Computed effects of substitutions in a minibinder for a Bacteroidota DUF5063 domain-containing protein

The target is a DUF5063 domain-containing protein from Bacteroidota, of which the sequence shown may be a single domain.

Target sequence: MNELIEIIDVICEFGLYEDLTIDNKEETLEQSLVRLYSYTFELHPKSSESDESNYLDFDKNLFPNVVENVSLNLADFGYYHTVLNANEVSQNVENGIGDAVDDLSDIIYDLLEVKWRIEKNSLADGLWYFQFIFQAHTKEHLINLLNYLLFKK

Starting binder sequence: DLKALASDLRRALRVARTTSREAEEEVKESGDEEEEEILEEFKDIIGDAKDAIEEYDEAEDDGDDDYDDDAAEAEFEYLISELTYLIRYFPR

Predicted structure:
Amino acid sequence: MNELIEIIDVICEFGLYEDLTIDNKEETLEQSLVRLYSYTFELHPKSSESDESNYLDFDKNLFPNVVENVSLNLADFGYYHTVLNANEVSQNVENGIGDAVDDLSDIIYDLLEVKWRIEKNSLADGLWYFQFIFQAHTKEHLINLLNYLLFKK
Amino acid sequence: DLKALASDLRRALRVARTTSREAEEEVKESGDEEEEEILEEFKDIIGDAKDAIEEYDEAEDDGDDDYDDDAAEAEFEYLISELTYLIRYFPR
């Protein structure tokens, strides 16, 4: 548990502070993304009893500057080419354009909500949300961003 | 465990309803027909999840021996999977 929070904190700092003063920002980010993904293979929690009547909802406006801060901290992040429906090998290849700033910002918002739910609702709510949102939304952005970092130079 | 799946489905449904509300504003601004079609599919799955939970709750309250737990588990797993997949199409 402490390990997950440590990983979340490192990643989220890129969106929470406009002037992150660490050395080797990209290496630190890449390492933390890999640690996050690896951590998901260690989690096997079962659902707890649901009593959501008192749970609060996350509001992204609590953190309004994530995209801007990511851009400031990672000023050379940009766009990349991607292939849509990559598992469908056909002559009709569809290309898209990814955005590394948006990828990281989406990851950070997901993780901020995980942490917020742990703090405001319960540990069980935060862990449930992490497993749910990682599969639904976070993982694809994480994989795309790691691929971007591989070819960035 | 059906009770655990019902809890998971309720939680996923709450996230999905919030996502759907936010997506509705963006789809309205864009006017994109593909986004409108995906949003309608999302809303349909949300409705199905709500109905399935209501049916489960009624069966629990009434002690309905005819309620098919195995079919409900399969349906709940399907609905969770569909909500998880469809959320990918909407920014958060």

All structures and all effects on binding reported here are computed predictions; none has been measured.

Trial 1 tests p.Asp8Glu/p.Arg14Tyr, two substitutions in helix 1 of the binder. In the starting design, Asp8 hydrogen-bonds to target Ser47, while Arg14 hydrogen-bonds to the backbone of target Tyr55 and forms a salt bridge with target Asp57. Predicted binding is greatly reduced, and the starting design remains the best design so far. The model does not place the altered complex reliably, so its new contacts cannot be read. Tyrosine has no positive charge with which to pair with Asp57, which may contribute, but the two substitutions are not separated here.

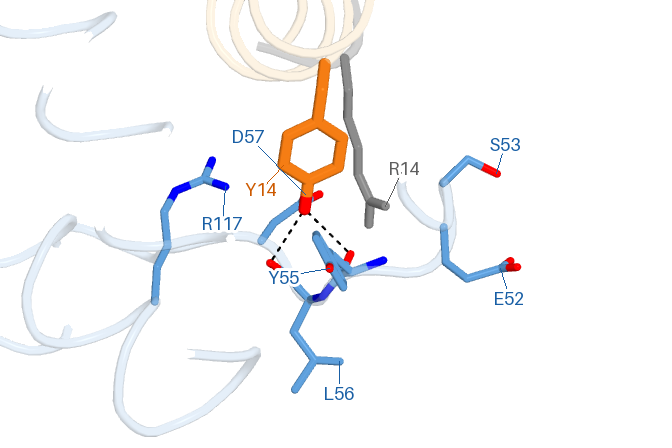
Close-up of p.Arg14Tyr, with the old side chain in gray, the new one in orange and target residues, including Glu52, Tyr55, Asp57 and Arg117, in blue. Here and below, any dashes link polar atoms that lie close in one sampled model; a bond that most other predictions lack is treated as absent in the text.

Trial 2 tests p.Arg92Ala at the binder's last residue, in the loop after helix 3. Arg92 forms salt bridges with target Asp110 and Glu113, hydrogen-bonds to Tyr129 and packs against Ile133 and His137; its backbone also hydrogen-bonds to Lys60. Predicted affinity is lower, and the substitution is not kept. Ala92 retains only the backbone hydrogen bond to Lys60. The likely reason is the loss of a long, positively charged side chain beside two acidic target residues.

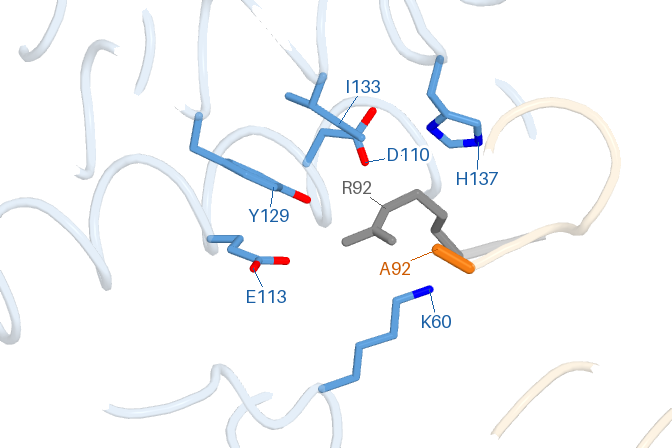
Close-up of p.Arg92Ala with target residues Lys60, Asp110, Glu113, Tyr129, Ile133 and His137.

Trial 3 returns to the same position with p.Arg92Tyr, replacing the same set of arginine contacts with an aromatic side chain. Predicted binding is again reduced, and Arg92 stays in the best design so far. Tyr92 keeps the backbone hydrogen bond to target Lys60 and packs against that residue, but the contacts with Asp110, Glu113, Tyr129, Ile133 and His137 are gone. Tyrosine is large but uncharged, so size alone probably does not replace arginine's charge here.

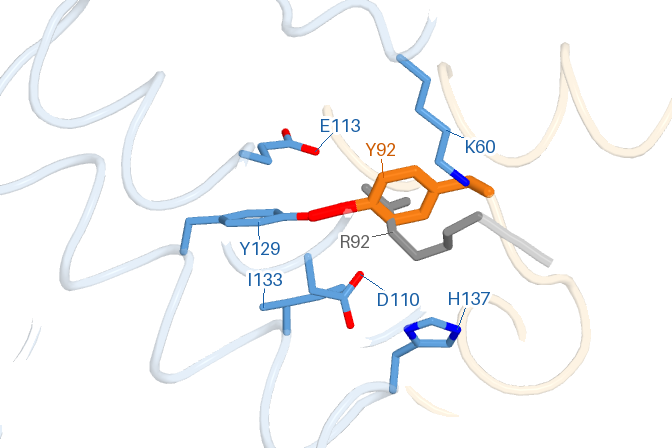
Close-up of p.Arg92Tyr with target residues Lys60, Asp110, Glu113, Tyr129, Ile133 and His137.

Trial 4 tests p.Pro91Leu, near the end of helix 3. Pro91 makes no steady contact with the target. With leucine in its place, predicted binding is improved, and p.Pro91Leu is carried forward in the new best design so far. Leu91 packs against target His137. The added hydrophobic contact is a plausible reason for the gain, although several contacts elsewhere also shift: binder Asp8, for example, loses its hydrogen bond to Ser47, while Arg14 now packs against Tyr55.

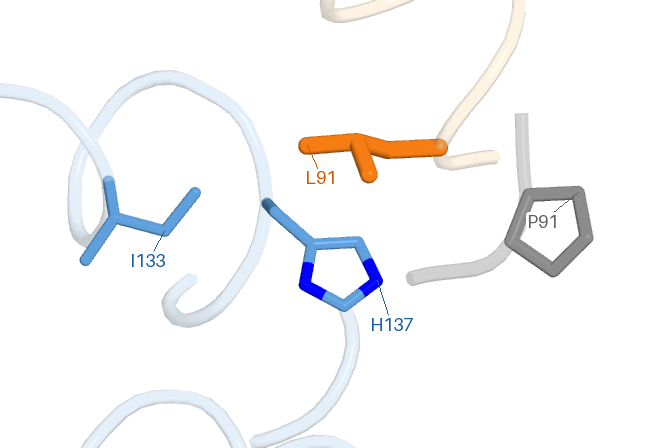
Close-up of p.Pro91Leu with target residues Ile133 and His137.

Trial 5 tests p.Leu91Tyr, exchanging the leucine that packs against target His137 for a larger aromatic residue with a polar hydroxyl group. The result is a large drop in predicted affinity, and Leu91 is retained. Tyr91 still packs against His137 and also reaches Ile133, so the listed contacts do not explain the loss. The extra bulk may be poorly tolerated, but that is only an inference.

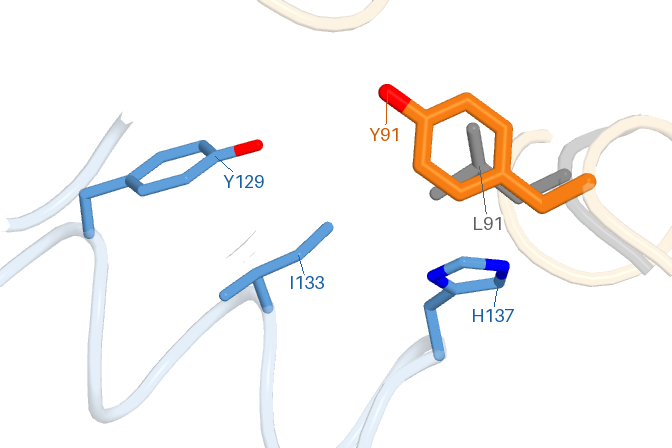
Close-up of p.Leu91Tyr with target residues Tyr129, Ile133 and His137.

Trial 6 combines p.Arg14His/p.Leu91Tyr, one substitution in helix 1 and one in helix 3. Before the change, Arg14 packs against target Tyr55, hydrogen-bonds to that residue's backbone and forms a salt bridge with Asp57; Leu91 packs against His137. Predicted binding is greatly reduced, leaving the best design so far unchanged. No dependable arrangement of the complex emerges, so neither new side chain can be assigned contacts. Since p.Leu91Tyr alone already gives a large loss, this trial cannot show how much, if anything, histidine at position 14 adds.

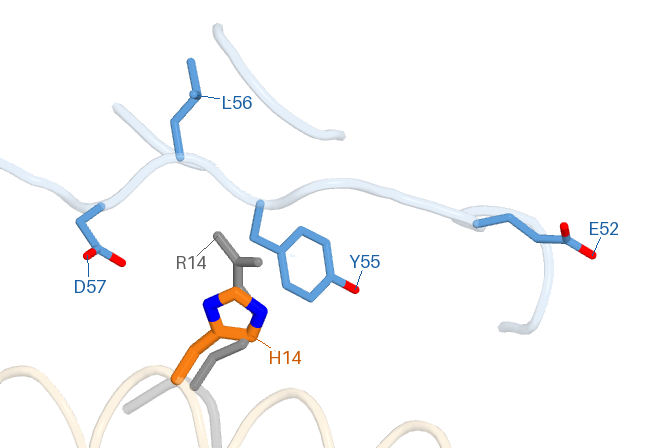
Close-up of p.Arg14His with target residues Glu52, Tyr55, Leu56 and Asp57.

Trial 7 tests p.Arg11Asn in helix 1. Arg11 forms a salt bridge with target Glu52, packs against Glu52 and Trp128, and hydrogen-bonds to Ser50. Predicted affinity is higher with asparagine, which enters the best design so far. Asn11 keeps the packing against Trp128 but not the contacts with Glu52 or Ser50. Those losses alone would not suggest a gain. Nearby, binder Arg14 adds a salt bridge with target Asp125, and this new charge pairing may help compensate.

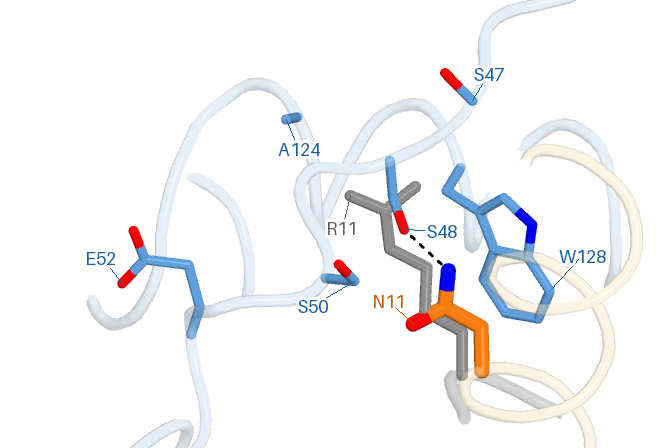
Close-up of p.Arg11Asn with target residues Ser47, Ser48, Ser50, Glu52, Ala124 and Trp128.

Trial 8 tests p.Ala4Asp, close to the start of helix 1, where Ala4 makes only slight contact with target Ser47. Predicted binding is essentially unchanged, and the best design so far keeps alanine. Asp4 packs against Ser47 more fully than alanine did. This contact at the edge of the interface apparently contributes little to the prediction.

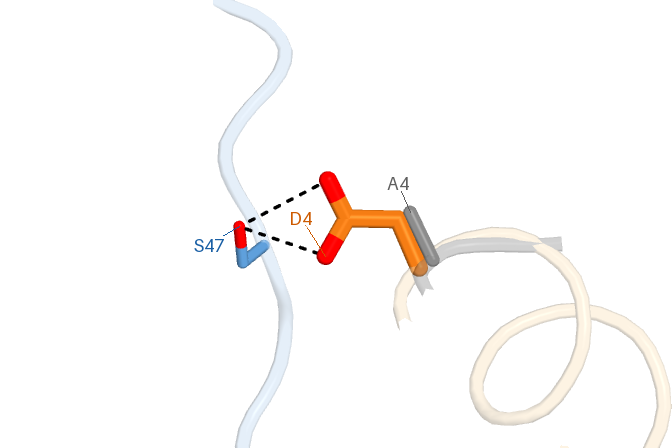
Close-up of p.Ala4Asp with target residue Ser47.

Trial 9 tests p.Ser30Thr, towards the end of helix 1. Ser30 has no steady contact with the target. The substitution leaves predicted affinity about where it was and is not carried forward. Thr30 makes no steady contact either, which is consistent with a small change in side-chain size away from the interface having little effect.

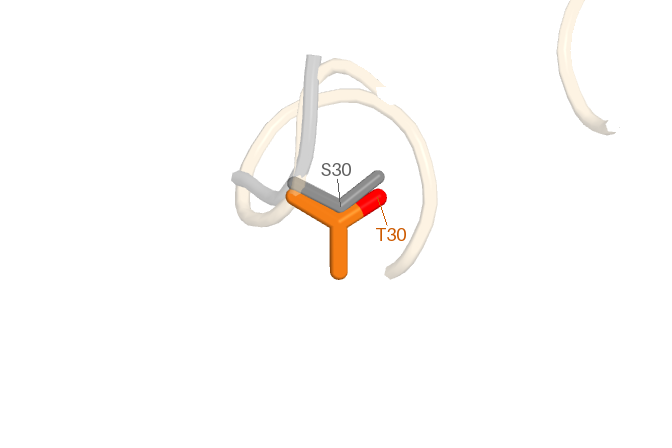
Close-up of p.Ser30Thr, with no target residue close enough to be drawn.

Trial 10 repeats p.Leu91Tyr, now in a binder that carries Asn11. Leu91 again starts out packed against target His137. Predicted binding falls sharply once more, and leucine is kept. As before, Tyr91 packs against both Ile133 and His137, while binder Ala12 gains a contact with Trp128. More contacts again accompany a poorer prediction; the unfavorable effect of tyrosine persists with Asn11 present, and the contacts still do not reveal its cause.

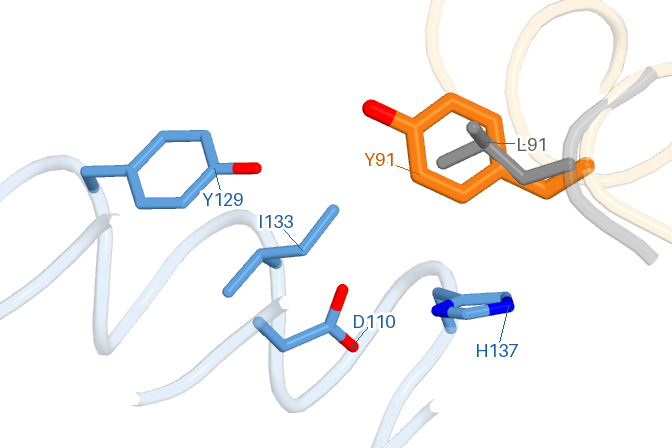
Close-up of p.Leu91Tyr in the binder carrying Asn11, with target residues Asp110, Tyr129, Ile133 and His137.

Trial 11 tests p.Glu29Arg, a reversal of charge near the end of helix 1. Glu29 has no steady contact with the target. Predicted binding is unchanged within the resolution of the comparison, so Glu29 remains. Arg29 also stays clear of the target. Elsewhere, binder Arg10 gains a salt bridge with target Glu52, while binder Ser7 loses a hydrogen bond to the backbone of Ser48. The charge at position 29 seems to matter little at this distance from the interface.

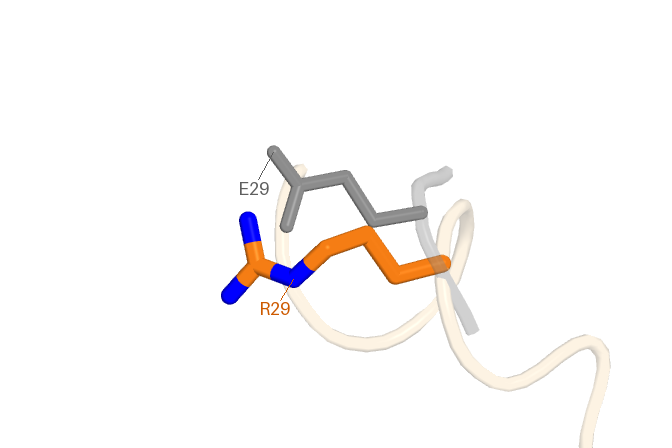
Close-up of p.Glu29Arg, with no target residue close enough to be drawn.

Trial 12 tests p.Val15Arg in helix 1. Val15 packs against target Trp128, Tyr129 and Phe132, a cluster of aromatic residues. Predicted affinity is much lower, and valine stays. Arg15 forms a salt bridge with Glu113 and a hydrogen bond to Tyr129, and still packs against Tyr129, but it loses Trp128 and Phe132 and lies close to the like-charged Arg117. A charged side chain is probably a poor substitute for a compact hydrophobic one among these aromatic residues.

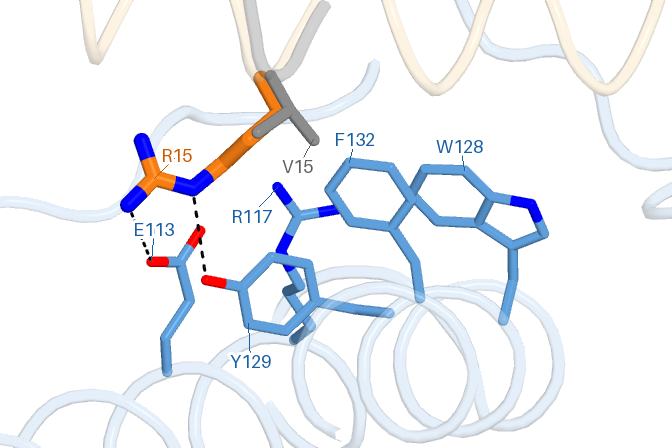
Close-up of p.Val15Arg with target residues Glu113, Arg117, Trp128, Tyr129 and Phe132.

Trial 13 tests p.Arg92Gln at the binder's final residue. In the best design so far, the only steady contact listed for Arg92 is a hydrogen bond from its backbone to target His141. Predicted binding is reduced, and arginine is retained. Gln92 makes no steady contact with the target. Glutamine is polar but uncharged, so the loss again fits a preference for positive charge at this position, even though no salt bridge is listed immediately before the change.

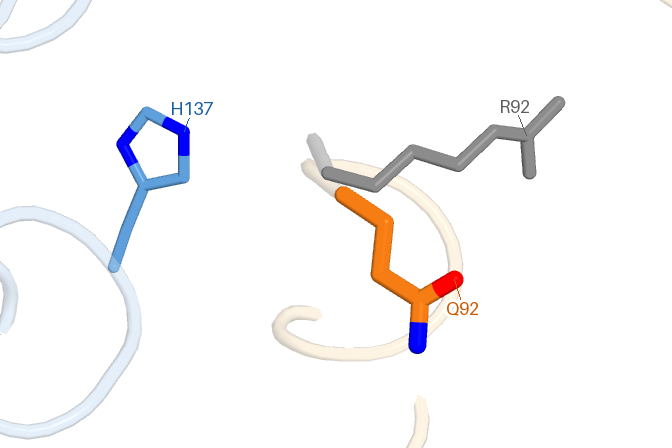
Close-up of p.Arg92Gln with target residue His137.

Trial 14 combines p.Val15Tyr/p.Leu91Thr. Val15 packs against target Trp128, Tyr129 and Phe132, and Leu91 packs against His137. Predicted affinity is far lower, and neither substitution is carried forward. The complex is not modelled with enough confidence to describe new contacts. Tyrosine is bulkier than valine and threonine is more polar than leucine; either change could be harmful, but the pair does not show which one is responsible.

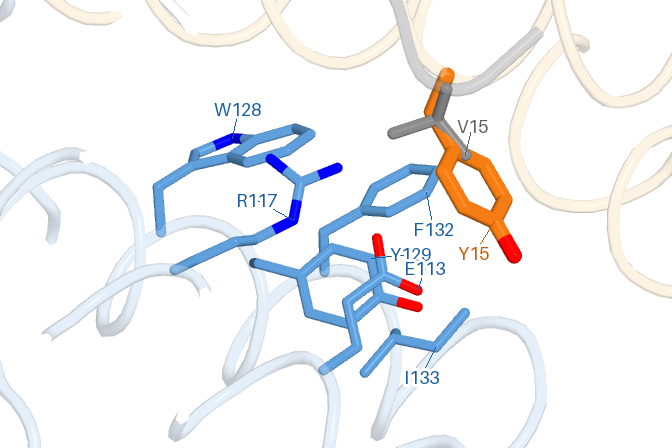
Close-up of p.Val15Tyr with target residues Glu113, Arg117, Trp128, Tyr129, Phe132 and Ile133.

Trial 15 combines p.Ala12Val/p.Lys50Glu, in helices 1 and 2. Ala12 only grazes target Trp128, and Lys50 has no steady contact with the target. Predicted binding is improved, and both substitutions join the best design so far. Val12 packs against Trp128 and Phe132, whereas Glu50 remains without a steady contact. The larger hydrophobic side chain at position 12 offers a plausible reason, but the contribution of p.Lys50Glu is not isolated.

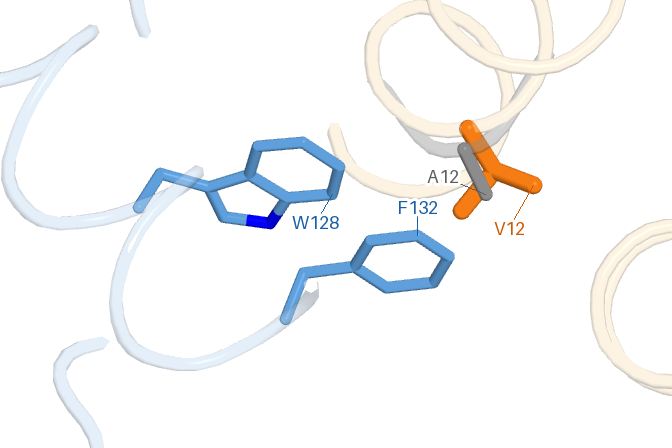
Close-up of p.Ala12Val with target residues Trp128 and Phe132.

Trial 16 tests p.Ala4Asp again, now in the binder carrying Val12 and Glu50. Here Ala4 has no steady contact with the target. Predicted affinity is practically the same, and alanine is kept. Asp4 makes only marginal contact with target Ser47, in keeping with a position that has little influence on the modelled interface.

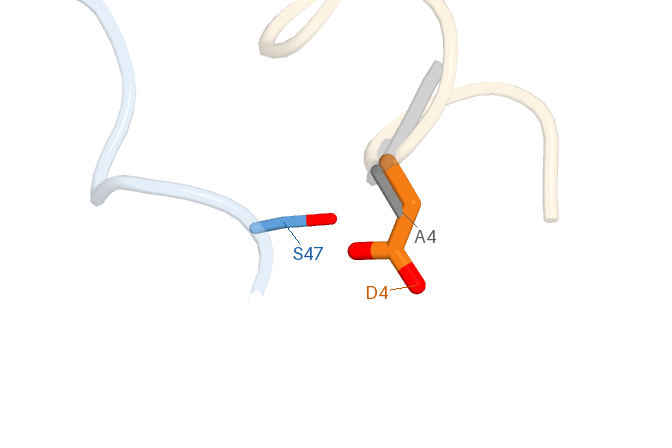
Close-up of p.Ala4Asp in the binder carrying Val12 and Glu50, with target residue Ser47.

The overall best design is therefore the one established in trial 15, carrying p.Arg11Asn/p.Ala12Val/p.Lys50Glu/p.Pro91Leu relative to the start. Its predicted binding is greatly improved over the starting design, and its interface is modelled with confidence.

Final binder sequence: DLKALASDLRNVLRVARTTSREAEEEVKESGDEEEEEILEEFKDIIGDAEDAIEEYDEAEDDGDDDYDDDAAEAEFEYLISELTYLIRYFLR

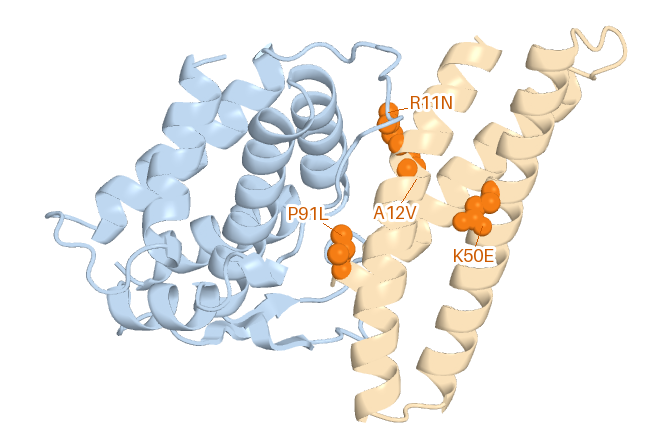
The whole final complex, with the target in pale blue, the binder in pale orange and the side chains that differ from the start as orange spheres.

For this target, the predictions favor a compact hydrophobic surface on helix 1 facing target Trp128, Tyr129 and Phe132. Val15 is central to it: arginine there is strongly unfavorable, and tyrosine fails in combination with p.Leu91Thr. Valine at position 12 extends the same surface, although its benefit is known only together with p.Lys50Glu. At position 11, asparagine is favored over arginine, even though it gives up a salt bridge; a charged contact is not automatically an advantage.

On helix 3, position 91 favors leucine, which packs against target His137. Proline is less favorable and tyrosine is strongly unfavorable despite touching more of the target, so contact count is a poor guide there. Threonine remains unresolved because it was tested only alongside p.Val15Tyr. In the final model, Thr84 and Ile87 also pack against Phe132.

Positive charge is favored around the edges. Arg92 is preferred to alanine, tyrosine and glutamine, and in the final model it pairs with target Glu140. Arg14 pairs with Asp57 and Asp125, and keeping it is prudent, although its replacements were tested only in combinations. Arg10 and Arg21 pair with Glu52 and Asp57, but neither was varied. Positions 4, 29 and 30 appear tolerant of the substitutions tried and offer little predicted gain. The main things to avoid are a charge facing the aromatic cluster, tyrosine at position 91 and loss of the arginine at position 92.